A tyrosine on a helix of the target, followed by a pair of threonines, marks the binding site on this CopY family transcriptional regulator from Actinomycetes. Nearby are a methionine, a valine and several arginines, so the surface mixes nonpolar patches with positive charge. The binder is a 64-residue minibinder that meets it mainly through its first two helices.

Target sequence: MAGERTRERGELEGEVMRILWEASEPLSAREIQAVFTGHVPAYTTLMTALERLQKKGDVVRSGDSPRKVRFHAARSGDEHVGRSMMSALDGAGDRQAALLQFAGHLAEEDLDLLRSAITGKTSRKRR

Starting binder sequence: QSAEERRRQKRAMRAALDWLYENYGELVSDEDGDALYEAWRDGDARRFWRLFRRVMREVARALQ

Backbone model:
């Protein structure tokens, strides 16, 4: 975090998502606020961000009663990253060219992981 | 019911809610915080200030 005064909407939403992905259970808005390091967002700023994330389908508002309102990520961080990658491909003007550029920049170990996943030869799936 | 007056009312509600959380957030229940936020968001000033006064009485009691 370089500055204290201004946080772009995307930065705040990203920080909230990281907090929720790391949490072992749903969190209230106050619990989320307490986890921030550096500049803590004002309560209404945080609640507005949570509402936006909920409308996007990235956050689920839960609670067993009106007295408990908690938030959790709709999907894992890995699933979120995968969805973001697919969204980028969907927006590409030339899907094949985008895939080739991506593949050409992969580190060798990442290429090996991708190859294994495509062929179905990961050891965890061999039961 | 002017646009300017409505904006002023919402700013006042927002300032009060943020002040409450900055100073006494640990004394505000999740239910009360949610209700205050929703009243502010919806521009429901009568509901907001009724809830806010109740919450402030509870905070004052907790501080004694």
């Amino acid at each position: 975090m370089a500055g204290e005064r201004t946080r772009e909407r995307g930065e705040l939403e990203g920080e909230v998502m990281r907090i929720l992905w790391e949490a072992s259970e749903p969190l209230s808005a106050r619990e989320i606020q307490a986890v921030f390091t550096g500049h803590v967002p004002a309560y209404t700023t945080l609640m507005t961000a949570l509402e936006r994330l909920q409308k996007k389908g990235d956050v689920v508002r839960s609670g067993d009663s009106p007295r408990k309102v908690r938030f959790h990520a709709a999907r894992s961080g890995d699933e979120h990253v995968g969805r973001s990658m697919m969204s980028a491909l969907d927006g590409a003007g030339d899907r094949q060219a985008a895939l080739l550029q991506f593949a050409g920049h992969l580190a060798e170990e990442d290429l090996d992981l991708l190859r294994s996943a495509i062929t179905g030869k990961t050891s965890r799936k061999r039961r | 019911q002017s646009a300017e007056e409505r904006r002023r009312q919402k700013r006042a509600m927002r300032a009060a809610l943020d002040w409450l959380y900055e100073n006494y957030g640990e004394l505000v229940s999740d239910e009360d915080g949610d209700a205050l936020y929703e009243a502010w968001r919806d521009g429901d000033a009568r509901r907001f200030w009724r809830l806010f006064r109740r919450v402030m009485r509870e905070v004052a009691r907790a501080l004694q």

Every binding outcome here comes from scoring the interface of a predicted structure, so neither structures nor outcomes are measured. Each trial makes one substitution in the parent, meaning the best design so far.

## Trial 1: position 37

With phenylalanine in place of Tyr37, in the binder's second helix, predicted binding is improved. The tyrosine lies against target Met47 and hydrogen bonds to target Glu51. Phenylalanine keeps the methionine contact and gives up the bond, which suggests that the ring matters more here than the hydroxyl. Phe37 is carried forward.

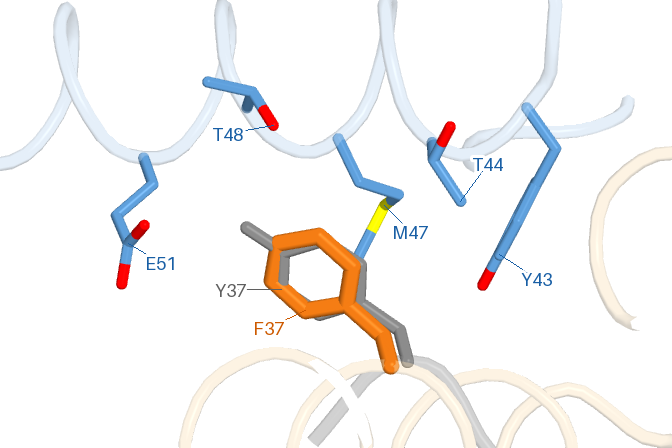
Phenylalanine in place of Tyr37, with the old side chain gray, the new one orange and target residues, including Met47 and Glu51, blue. Only one of the repeated predictions is pictured each time, with dashes for its possible hydrogen bonds; the text follows the consensus of the predictions, so the two can differ.

## Trial 2: position 26

Isoleucine in place of Glu26, in the first helix, is predicted to be very harmful. The glutamate only grazes target Arg30, yet the variant cannot be placed reliably on the target. Losing a negative charge near that arginine may contribute, though so light a contact hardly explains the size of the effect. Glu26 stays.

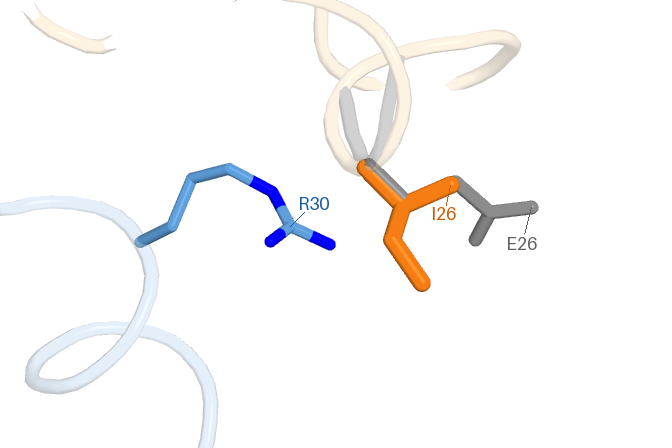
Isoleucine in place of Glu26, overlaid on the parent's pose beside target Arg30.

## Trial 3: position 31

Methionine in place of Glu31, in the second helix, leaves predicted binding essentially unchanged. The glutamate rests against Pro66 and Arg67 in a target loop, while methionine touches only Arg67. Neither the charge nor the proline contact appears essential, and the parent is kept.

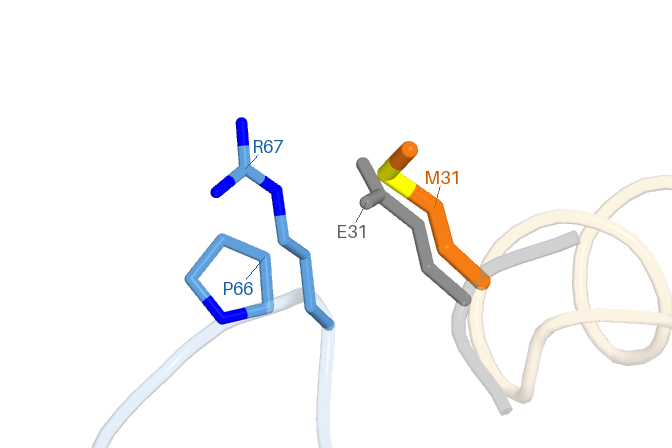
Methionine in place of Glu31, with target Pro66 and Arg67.

## Trial 4: position 21

The modelled interaction gets stronger with methionine in place of Tyr21, in the first helix. Both side chains sit against target Arg30 and Tyr43, and elsewhere binder Glu31 loses touch with target Arg67. The contacts alone do not explain the gain, but a flexible nonpolar chain may fit this spot better than a rigid ring. Met21 joins the parent.

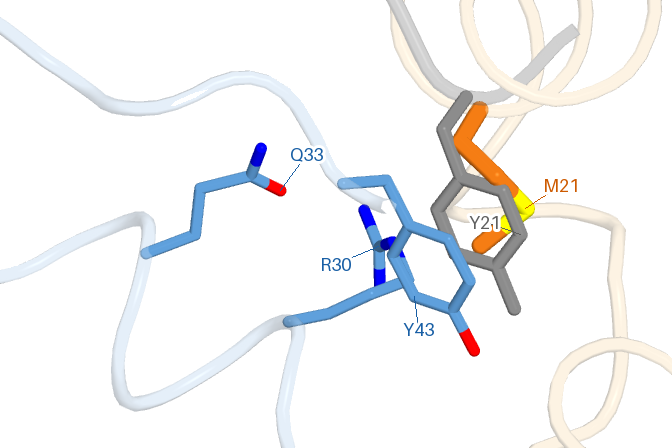
Methionine in place of Tyr21, with target Arg30, Gln33 and Tyr43.

## Trial 5: position 25

Lysine in place of Gly25, in the first helix, comes out behind in the prediction. It keeps glycine's backbone hydrogen bond to target Arg30 and also leans against that residue. Binder Val28 gains a backbone hydrogen bond and binder Asp30 a salt bridge to the same arginine, while binder Glu31 regains target Arg67. The cost of a positive charge beside Arg30 plausibly outweighs these additions. Gly25 is retained.

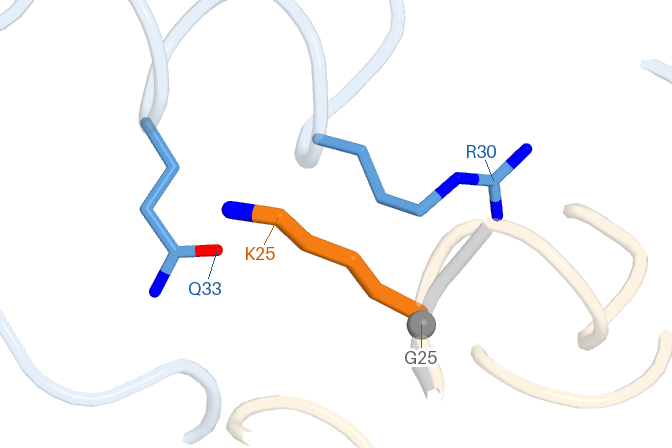
Lysine in place of Gly25, near target Arg30 and Gln33.

## Trial 6: position 34

With arginine in place of Asp34, in the second helix, the design is predicted to bind far worse. The aspartate forms a salt bridge with target Arg61 and touches target Val69, whereas the variant has no dependable bound arrangement. A likely cause is that attraction to Arg61 becomes repulsion. The substitution is dropped.

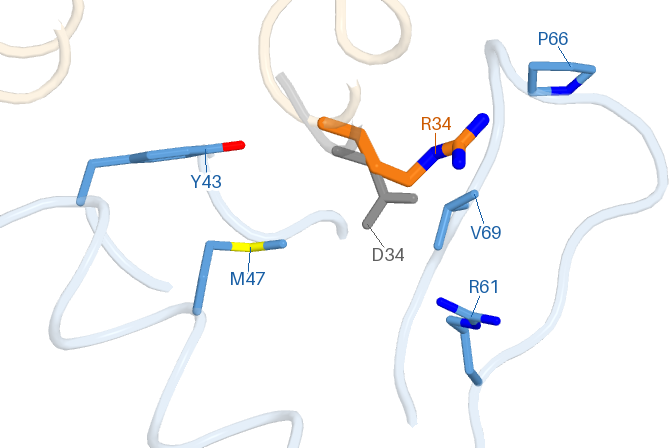
Arginine in place of Asp34, with target Met47, Arg61 and Val69.

## Trial 7: position 25

Glutamine in place of binder Gly25 is predicted to be harmless, though no help. The backbone hydrogen bond to target Arg30 gives way to packing against it and a hydrogen bond to target Gln33. Binder Glu31 gains a backbone hydrogen bond with target Pro66 and contact with Arg67, while binder Met21 loses target Arg30. These exchanges seem to cancel, and the parent stands.

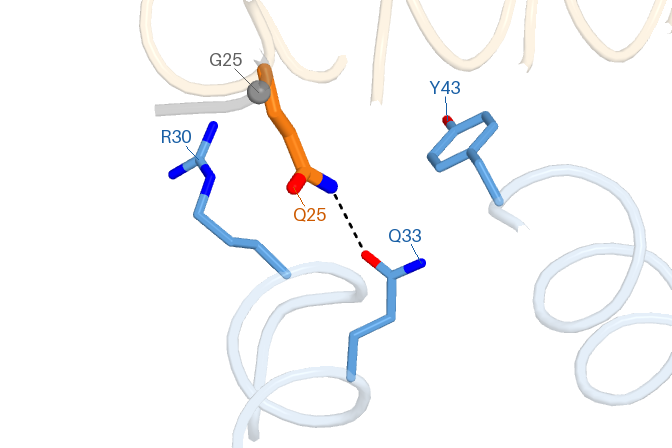
Glutamine in place of Gly25, with target Arg30, Gln33 and Tyr43.

## Trial 8: position 30

Threonine in place of Asp30, early in the second helix, sharply reduces predicted binding. The aspartate lies against target Val69, and with threonine the prediction finds no convincing placement for the binder. The negative charge may suit this basic surface, and a beta-branched residue may also sit poorly in the helix. Asp30 stays.

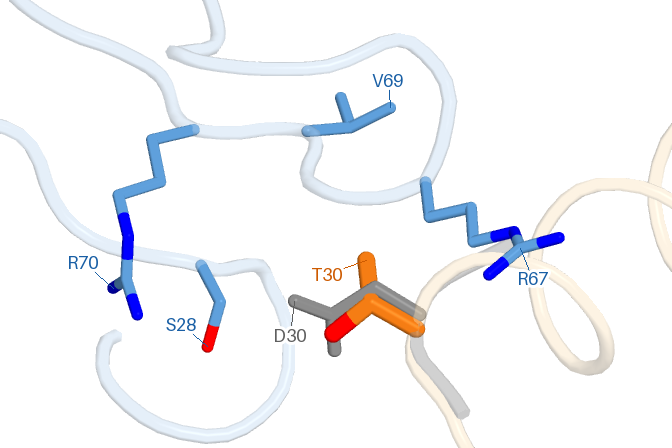
Threonine in place of Asp30, with target Ser28, Arg67, Val69 and Arg70.

## Trial 9: position 14

The modelled interaction gets much weaker with tyrosine in place of Arg14, in the first helix. Both residues touch target Thr44, so the contacts leave the loss unexplained. In the starting model the arginine also hydrogen bonds to target Thr44 and Thr45, hinting at a polar role that a stiff ring cannot fill. The parent keeps Arg14.

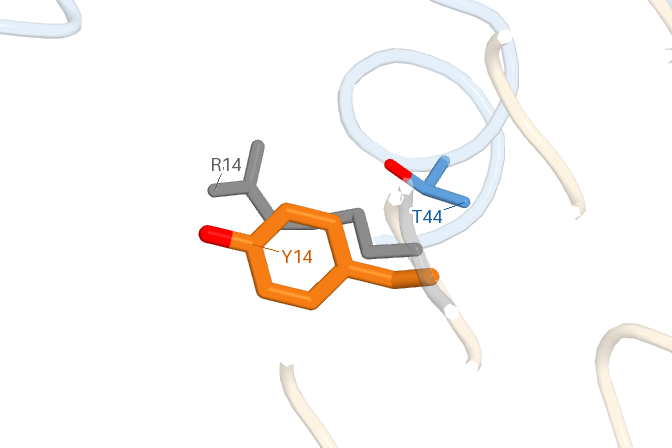
Tyrosine in place of Arg14, beside target Thr44.

## Trial 10: position 21

Glutamine in place of binder Met21 comes out far behind in the prediction. Methionine nestles against target Arg30 and Tyr43, while the variant's position on the target is uncertain. Glutamine is similar in length but ends in a polar amide, so the site probably needs the nonpolar surface that methionine and tyrosine both offer. Met21 remains.

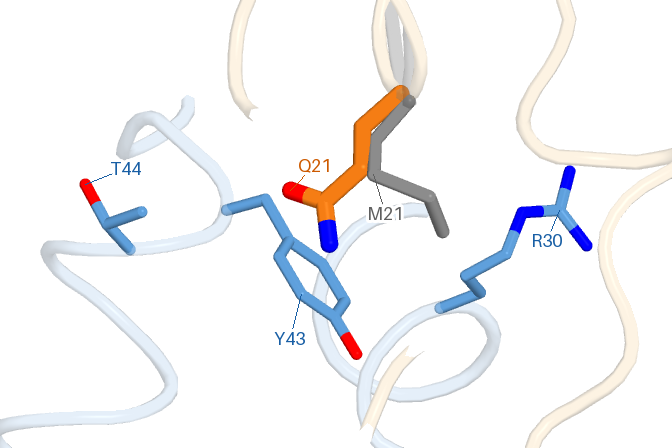
Glutamine in place of Met21, overlaid on the parent's pose with target Arg30, Tyr43 and Thr44.

## Trial 11: position 34

With leucine in place of binder Asp34, the design is predicted to bind better. Leucine gives up the salt bridge to target Arg61 and keeps the contact with target Val69, while binder Glu31 regains target Arg67. A nonpolar neighbour for the valine may be worth more than the ion pair, whose charges must shed water to meet. Leu34 is carried forward.

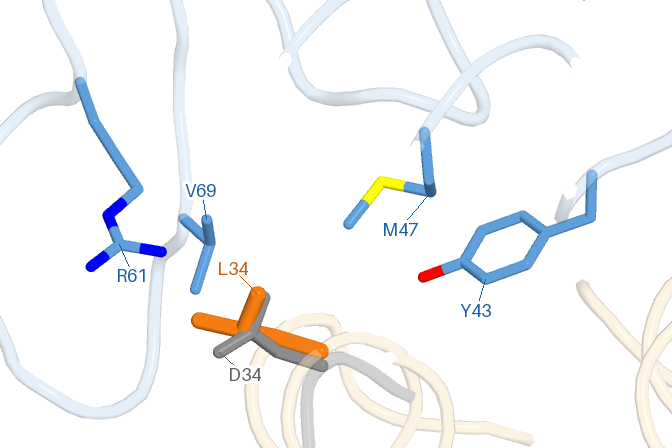
Leucine in place of Asp34, with target Tyr43, Met47, Arg61 and Val69.

## Trial 12: position 34

Tyrosine in place of binder Leu34 leaves predicted binding about level. Leucine touches target Val69, and tyrosine additionally reaches target Met47 and Arg61, hydrogen bonding to the latter. Binder Glu38 gains a salt bridge with target Arg67, but binder Arg47 comes close to that same positive charge. Repulsion may offset the gains, or the added contacts may be worth little. Leu34 is kept.

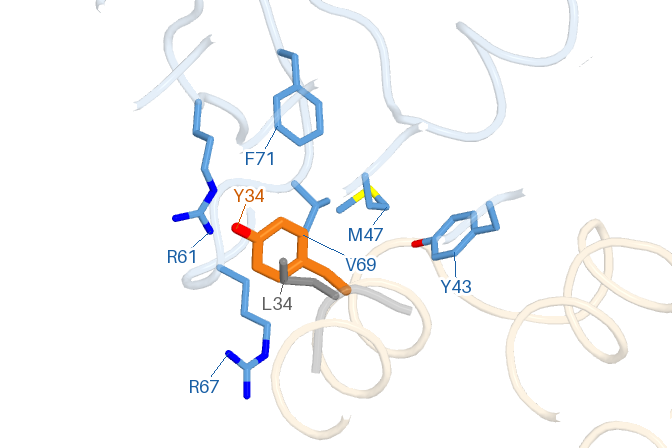
Tyrosine in place of Leu34, with target Met47, Arg61, Arg67 and Val69.

## Trial 13: position 30

Predicted binding is reduced with glutamine in place of binder Asp30. In this parent, the aspartate fits against target Lys68 and Val69 and hydrogen bonds to the Val69 backbone. Glutamine preserves the bond but shifts its packing to target Ser28, and binder Arg41 settles against target Glu51. The bond alone seems insufficient, pointing to aspartate's charge or short reach. The parent stands.

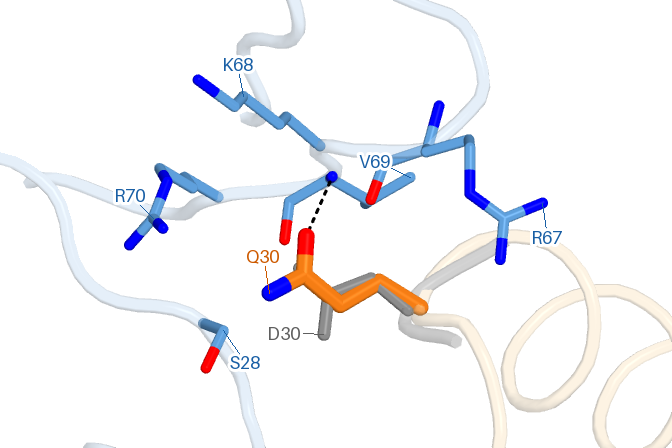
Glutamine in place of Asp30, with target Ser28, Lys68 and Val69.

## Trial 14: position 31

Asparagine in place of binder Glu31 comes out roughly even in the prediction. Where glutamate touches target Pro66 and Arg67, asparagine keeps only the proline and hydrogen bonds to its backbone. The new bond brings no evident net benefit, perhaps because water serves that backbone equally well. Glu31 stays.

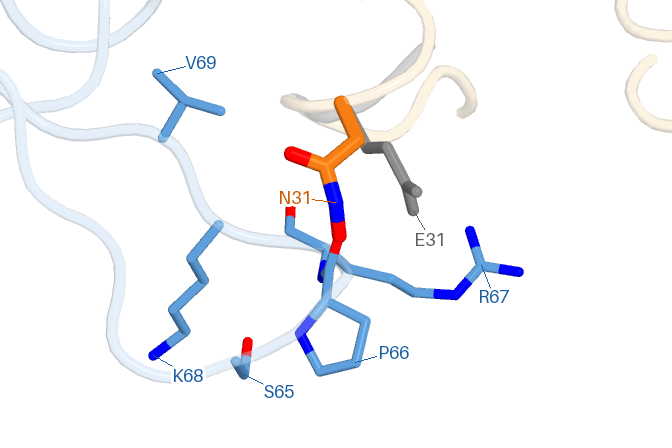
Asparagine in place of Glu31, with target residues Ser65 to Val69.

## Trial 15: position 31

With tyrosine in place of binder Glu31, the modelled interaction is about as strong as before. The ring keeps glutamate's contact with target Arg67 and loses Pro66, as methionine does. Such varied side chains faring alike suggests that this position contributes little specific recognition. The substitution is not adopted.

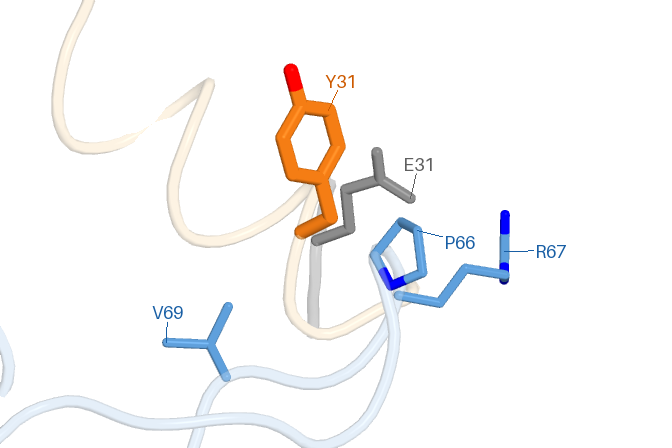
Tyrosine in place of Glu31, with target Pro66, Arg67 and Val69.

## Trial 16: position 25

Isoleucine in place of binder Gly25 leaves predicted binding largely unchanged. It trades the backbone hydrogen bond to target Arg30 for packing against Arg30 and Tyr43, and binder Met21 loses its contact with that arginine. As with glutamine, the new side chain may simply take over surface that Met21 already covers. Gly25 remains.

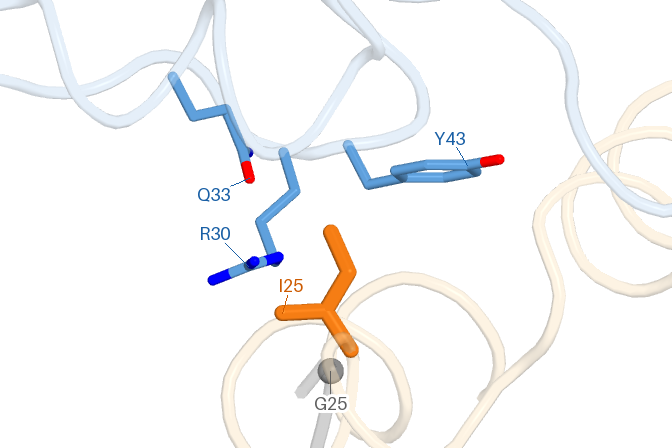
Isoleucine in place of Gly25, with target Arg30, Gln33 and Tyr43.

## Trial 17: position 30

Tryptophan in place of binder Asp30 is predicted to be strongly harmful. The large ring spreads over target Met47, Pro66, Arg67, Val69 and Phe71, but loses aspartate's contact with Lys68 and its bond to the Val69 backbone. Binder Leu34 also parts from target Val69, and binder Phe37 from target Glu51. The substitution appears to remove a well-matched polar group while its bulk unsettles the second helix. Asp30 is retained.

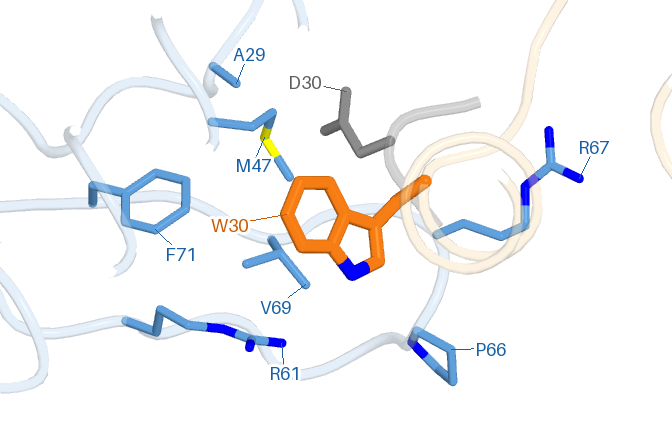
Tryptophan in place of Asp30, with target Met47, Pro66, Arg67, Val69 and Phe71.

## The resulting design

The best design is the variant from trial 11, carrying Met21, Leu34 and Phe37. It is predicted to bind far better than the start, and its interface is modelled with confidence.

Final binder sequence: QSAEERRRQKRAMRAALDWLMENYGELVSDEDGLALFEAWRDGDARRFWRLFRRVMREVARALQ

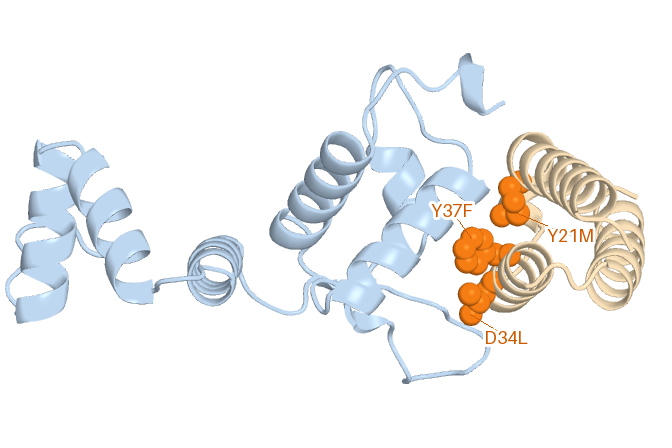
The whole final complex, with the target pale blue, the binder pale orange and the side chains that differ from the start as orange spheres.

## What the target wants

The predictions favor nonpolar side chains at three binder positions: methionine at 21 against target Arg30 and Tyr43, leucine at 34 against target Val69, and phenylalanine at 37 against target Met47, Thr48 and Glu51. Tyrosine serves about equally well at 34.

Around these, they favor keeping charged binder residues: Arg14 at target Thr44 and Thr45, Asp30 at the backbone of target Val69, and Glu26 despite its minimal contact. In the final model, binder Leu17, Asp18 and Trp40 also gather around target Thr44, and binder Arg41 pairs with target Glu51, though no trial tests them. Position 31 tolerates every replacement tried, and position 25 accepts uncharged glutamine or isoleucine, all without predicted gain.

The predictions disfavor positive charge at binder positions 25 and 34, beside target arginines, as well as a polar amide at 21, tyrosine at 14, isoleucine at 26 and every tested replacement of Asp30. Added contacts alone are a poor guide, since the modelled interaction seems to depend more on matching each side chain's size, charge and polarity to its patch of the target.